Target, the plasmid stabilization system protein ParE from Parabacteroides: MNNGYNIEWSDQATLDFEEIVQFLFNIWGETIVRKFVRSVDNELIRISTFPYAFPASSLKTGIRRCVLSKFNTIYYQVKDQTIYIVTIHDNRSNPELLKKKL

Starting nanobody, numbered sequentially along its chain: QVQLVESGGGLVQPGGSLRLSCAASRSLSSFSYAGWYRQAPGKERESVASHVGLSFKAYADSVKGRFTISRDNAKNTVYLQMNSLKPEDTAVYYCTTINMGSRRDSWGQGTQVTVSS

Nothing here was measured; every structure and every effect on binding is a computed prediction.

## Variant 1: F31V+T96G

With F31V in the binder's CDR1 and T96G in its CDR3, predicted affinity falls sharply. In the starting design, our first parent, Phe31 rests against the target's Trp9, Thr14 and Phe17, while Thr96 only grazes target Arg34. The variant cannot be placed reliably, so its contacts are unknown. Valine may be too short for that aromatic patch, but either replacement could be responsible.

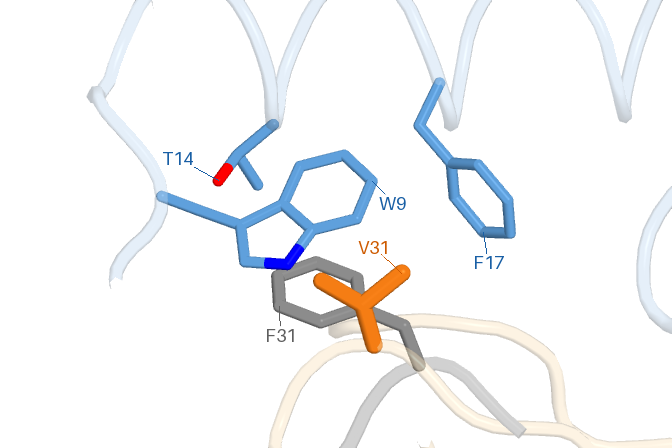
F31V beside Trp9, Thr14 and Phe17, with the old side chain gray, the new one orange and target residues blue. In every panel, a dashed line is a polar contact in that particular model; the text follows the consensus of the predictions, so the two can differ.

## Variant 2: G101L

G101L in CDR3 leaves computed binding about level, and the parent stays. The glycine lightly touches target Asn42 and Ile45, whereas the leucine brushes target Met1. The binder's Met100 gains contact with target Leu44, but the added side chain itself seems to find little to hold.

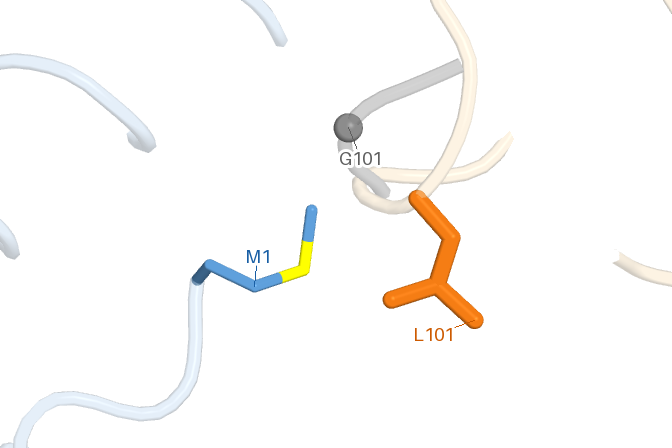
G101L near target Met1, with the old binder laid onto the new pose.

## Variant 3: Y33G+S55T

Y33G+S55T, in CDR1 and CDR2, brings a large predicted loss. The parent's Tyr33 lies against target Glu30, Arg34 and Val37 and hydrogen-bonds to that glutamate, while its Ser55 bonds to target Glu18. No dependable model of the new complex emerges. Removing a whole ring is the likelier cause, though this pair cannot establish it.

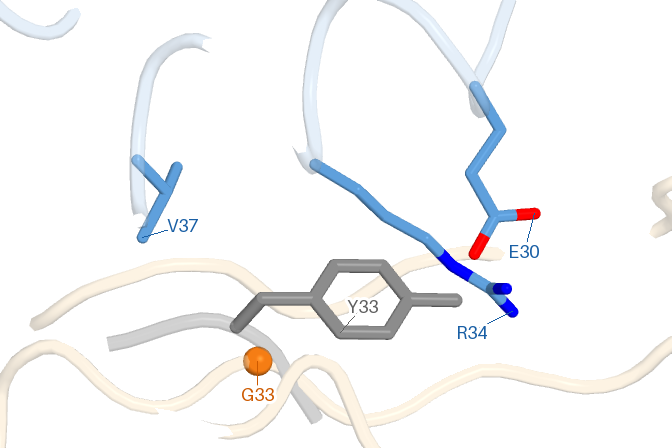
Y33G with target Glu30, Arg34 and Val37.

## Variant 4: F31I

Predicted affinity rises with F31I, and this variant becomes the parent. Isoleucine keeps the contacts with target Trp9 and Phe17 and gives up Thr14, while the binder's Met100 picks up target Leu44. An aromatic ring is evidently not required here; a branched aliphatic side chain of this size may fit more comfortably against the target's rings.

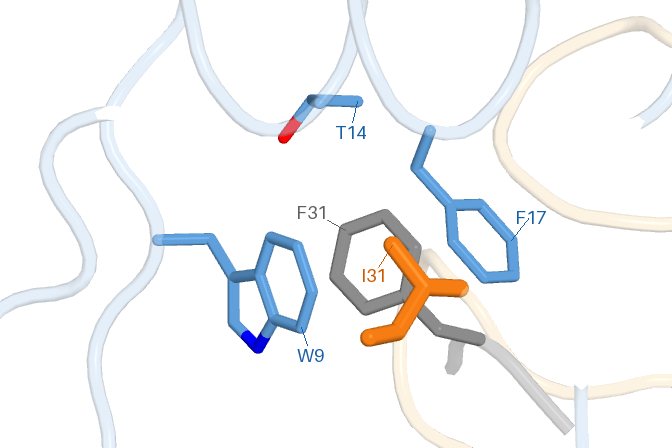
F31I with target Trp9, Thr14 and Phe17.

## Variant 5: Y33E+D105Q

Computed binding goes down with Y33E+D105Q. Neither new residue holds a steady contact, so the binder loses both Tyr33's interactions and the salt bridges from Asp105, in CDR3, to target Arg34 and Arg38. The pose shifts, and the framework loses hydrogen bonds from Tyr37 to target Glu30 and Arg34, and from Ser47 to the same glutamate. Both replacements plausibly contribute.

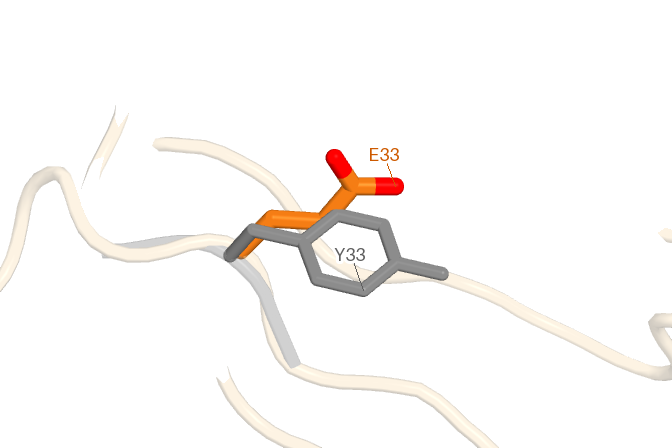
Y33E, with the old binder laid onto the new pose and no target residue close enough to draw.

## Variant 6: N99Y

N99Y in CDR3 is expected to hurt. Asparagine and tyrosine both merely skim target Asp41, so the local contacts do not explain the result. Elsewhere, the binder's Tyr37 loses its hydrogen bond to target Glu30.

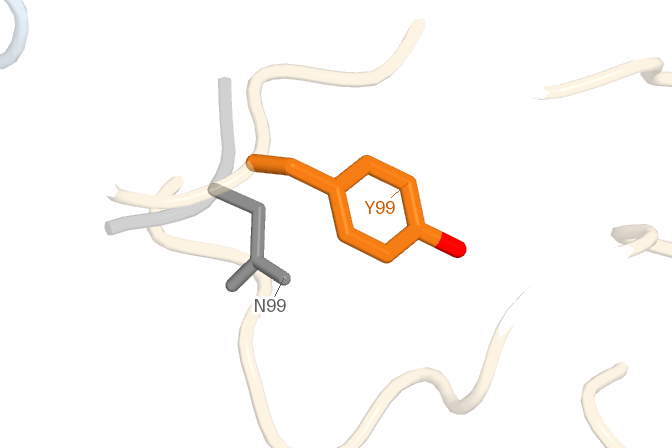
N99Y, with no target residue near enough to show.

## Variant 7: S55T

On its own, S55T makes no appreciable difference to predicted affinity and is not kept. Threonine retains a hydroxyl and, like serine, makes both backbone and side-chain hydrogen bonds with target Glu18. That points to Y33G as the main problem in variant 3, although the parent has since changed.

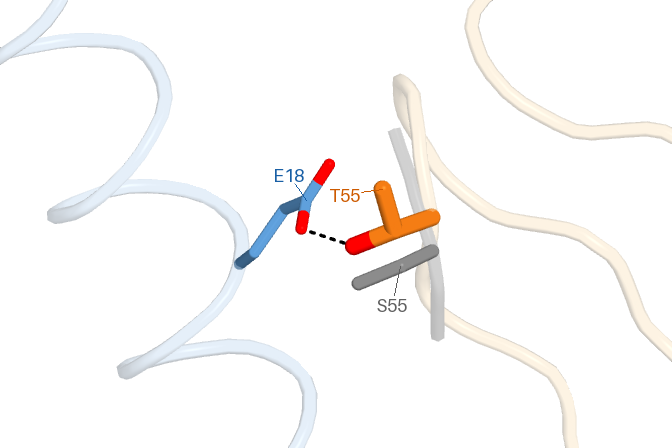
S55T with target Glu18.

## Variant 8: S50N+V52I

The CDR2 pair S50N+V52I gives a predicted loss. Ser50 hydrogen-bonds to target Glu30, whereas the asparagine only leans against it. Val52 touches target Phe17 and Val21, and the isoleucine trades Phe17 for Val33. Both replacements add bulk where small residues may fit better, but their effects cannot be separated.

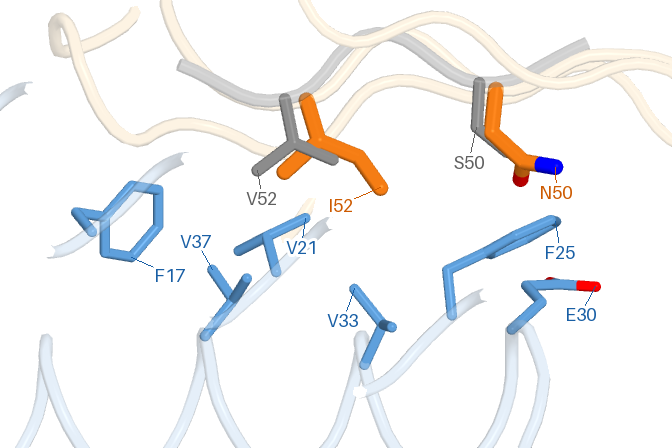
V52I and S50N with target Phe17, Val21, Phe25, Glu30, Val33 and Val37.

## Variant 9: F56H

With F56H in CDR2, predicted affinity falls. Phenylalanine covers Val21, Gln22 and Phe25 on a target helix; histidine no longer engages Gln22. The binder's Tyr37 and Ser47 also lose their hydrogen bonds to target Glu30. A smaller, more polar ring is probably a poorer match for this largely hydrophobic surface.

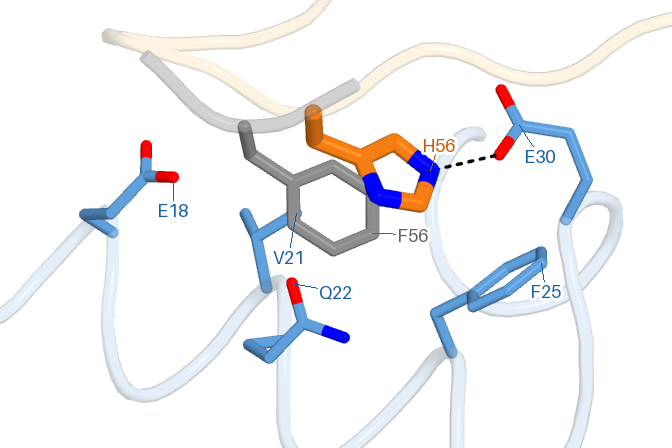
F56H with target Glu18, Val21, Gln22, Phe25 and Glu30.

## Variant 10: S55G

S55G sends computed binding down. The serine's hydrogen bonds to target Glu18 give way to a faint touch, and the binder's neighbouring Leu54 loses its backbone bond to that residue. Elsewhere, binder Ile31 gains target Val40 and Asp41, and binder Met100 swaps target Leu44 for Ile45. Since threonine is tolerated, a hydroxyl probably helps anchor this loop, and glycine may also loosen it.

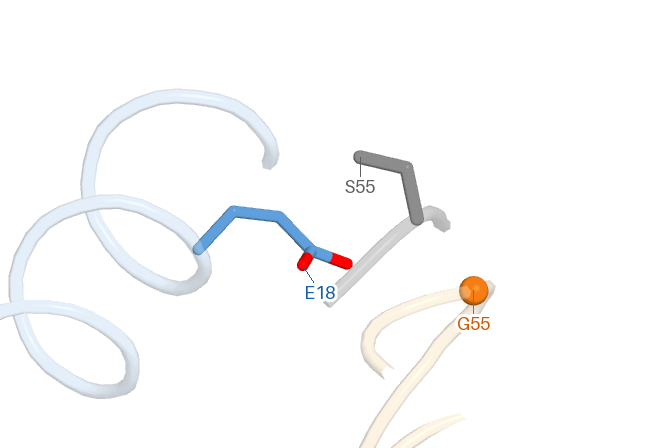
S55G with target Glu18.

## Variant 11: A58T

Predicted affinity is essentially unchanged by A58T in CDR2, so the parent stands. Either side chain sits against target Phe25. The binder loses the hydrogen bonds from Tyr37 and Ser47 to target Glu30, and from Tyr37 to target Arg34, which suggests that these framework bonds count for little.

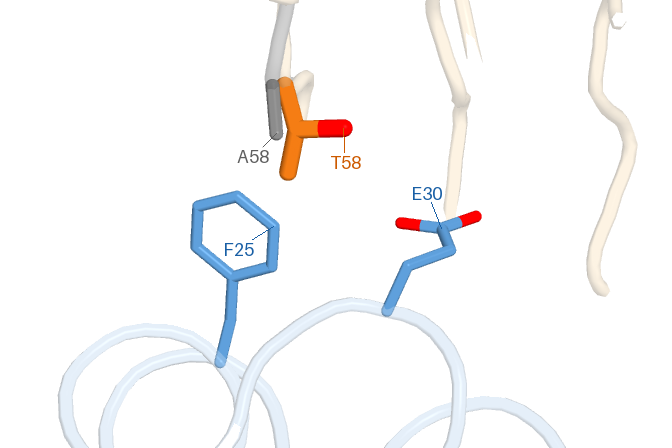
A58T with target Phe25 and Glu30.

## Variant 12: A58G+R103G

A58G+R103G yields a predicted gain, and both replacements are carried forward. In CDR3, Arg103 has no stable partner, but Gly103 makes a backbone hydrogen bond to target Asp41. Gly58 keeps only a trace of alanine's contact with target Phe25. The binder's Ile31, Ser47 and Ile98 add packing against target Thr14, Glu30 and Asp41 respectively, while the same framework bonds disappear as in variant 11. Glycine may let CDR3 settle closer, although neither replacement is tested alone.

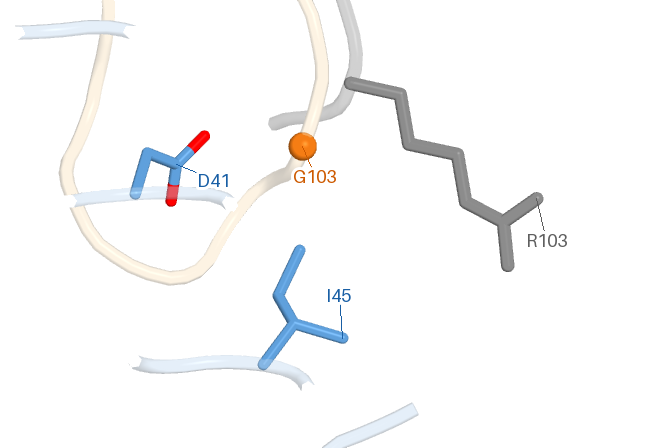
R103G with target Asp41 and Ile45.

## Variant 13: M100L

Computed binding goes up with M100L, giving a new parent. Methionine already lies among target Phe17, Val37, Val40, Asp41 and Leu44; leucine keeps them all and adds Trp9. Its branched, less flexible side chain probably fills this hydrophobic site better. Elsewhere, binder Tyr33 leaves target Glu30 and gains Val33, binder Tyr37 meets target Arg34, and binder Ala49 forms a backbone hydrogen bond to target Glu30.

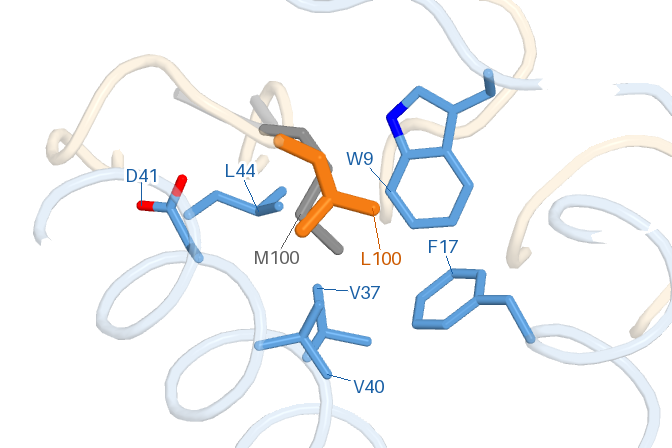
M100L with target Trp9, Phe17, Val37, Val40, Asp41 and Leu44.

## Variant 14: Y59H

Y59H in CDR2 is expected neither to help nor to hurt, and is not retained. Both rings make only glancing contact with target Phe25 and Glu30, as one would expect of a tolerant position at the rim.

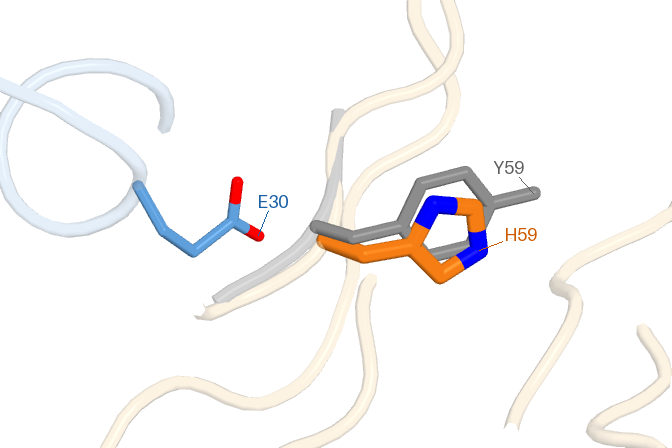
Y59H with target Glu30.

## Variant 15: I31F+G101L

Predicted affinity falls with I31F+G101L. The restored phenylalanine adds target Phe17 to Trp9 and Thr14. Leu101 reaches target Ile7, Leu44 and Ile45 and keeps glycine's backbone bond to Asp41, but loses the one to Asn2. Binder Tyr33 gains hydrogen bonds to target Glu30 and Arg34, while the contacts newly made by binder Tyr33, Tyr37 and Ala49 in variant 13 vanish. Extra packing is thus no guarantee of a predicted gain. Undoing F31I is a plausible cause, but G101L, neutral earlier, now sits in an altered loop.

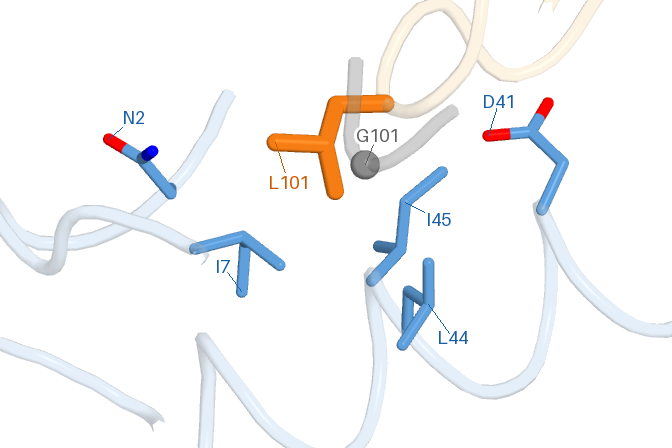
G101L with target Asn2, Ile7, Asp41, Leu44 and Ile45.

## Variant 16: L100Q

L100Q produces a large predicted loss. Where leucine nestles into the hydrophobic site, glutamine only brushes target Ile7, Trp9, Asp41 and Leu44. Binder Tyr33 and Tyr37 regain hydrogen bonds to target Glu30 as binder Ala49 loses its own. Taken with methionine and leucine, this suggests that position 100 needs a nonpolar side chain, an amide being costly to bury without partners.

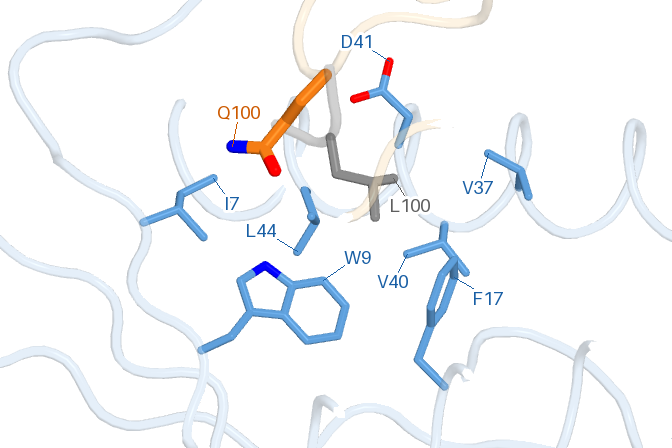
L100Q with target Ile7, Trp9, Phe17, Val37, Val40, Asp41 and Leu44.

## Variant 17: Y33E+R104I

Computed binding goes down steeply with Y33E+R104I. Glu33 forms a salt bridge with target Arg34 but gives up tyrosine's packing against target Val33, Arg34 and Val37. Binder Ser47, Ala49 and Ser50 each lose a contact with target Glu30, perhaps because the two glutamates repel. The parent's Arg104 only skims target Met1 and Asp41, and isoleucine finds no lasting contact, so Y33E is the stronger suspect, though unproven.

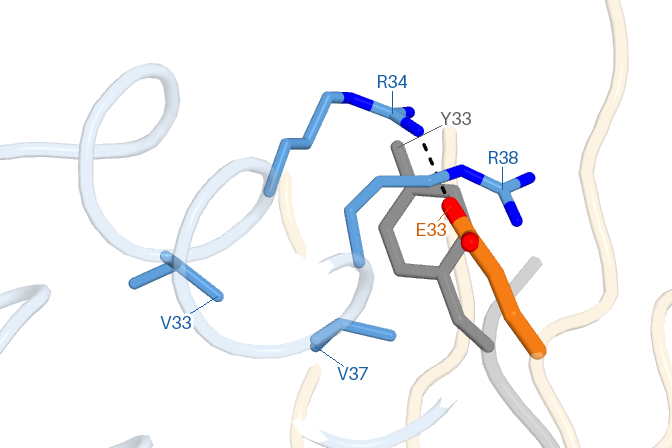
Y33E with target Val33, Arg34, Val37 and Arg38.

## Variant 18: D105Y

D105Y is expected to hurt badly. The aspartate lies against target Arg34 and Arg38 and forms salt bridges with both; with tyrosine, the binder has no trustworthy placement. A bulky neutral ring probably cannot stand in for a compact negative charge, which also fits the predicted loss in the pair containing D105Q.

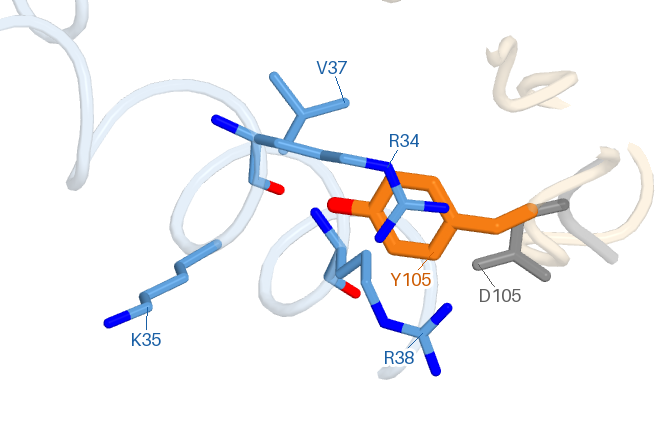
D105Y with target Arg34, Lys35, Val37 and Arg38, the variant laid onto the parent's pose.

## The final design

The best design is variant 13, carrying F31I+A58G+M100L+R103G. Its predicted affinity is far above that of the start, and its interface is modelled with confidence.

Final sequence: QVQLVESGGGLVQPGGSLRLSCAASRSLSSISYAGWYRQAPGKERESVASHVGLSFKGYADSVKGRFTISRDNAKNTVYLQMNSLKPEDTAVYYCTTINLGSGRDSWGQGTQVTVSS

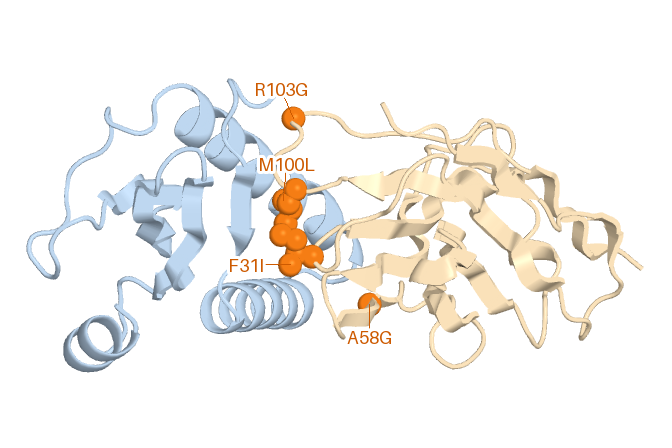
The whole final complex, with the target pale blue, the binder pale orange and side chains that differ from the start as orange spheres.

## What this target wants

The predictions favor hydrophobic side chains of the right shape on the target's nonpolar face. Leucine is the best residue tried at binder position 100, among target Trp9, Phe17, Val37, Val40 and Leu44, and isoleucine is preferred to phenylalanine at binder position 31. Aromatic rings appear to suit two other places: binder Tyr33 over target Val33, Arg34 and Val37, and binder Phe56 over target Val21 and Phe25. Binder Val52 and Ile98 extend this surface, though neither is varied alone.

Around that core, the models favor an aspartate at binder position 105 for target Arg34 and Arg38, a small hydroxyl side chain at 55 for target Glu18, and probably serine at 50 for target Glu30. The binder's backbone from Gly101 to Gly103 hydrogen-bonds to target Asp41, with Gly103 favored in combination with Gly58.

The predictions argue against glutamine at binder position 100, histidine at 56, glycine at 55 and tyrosine at 99 or 105, and every variant that removes Tyr33 brings a predicted loss. Binder positions 58 and 59 look more forgiving, and the framework hydrogen bonds from Tyr37 and Ser47 appear dispensable.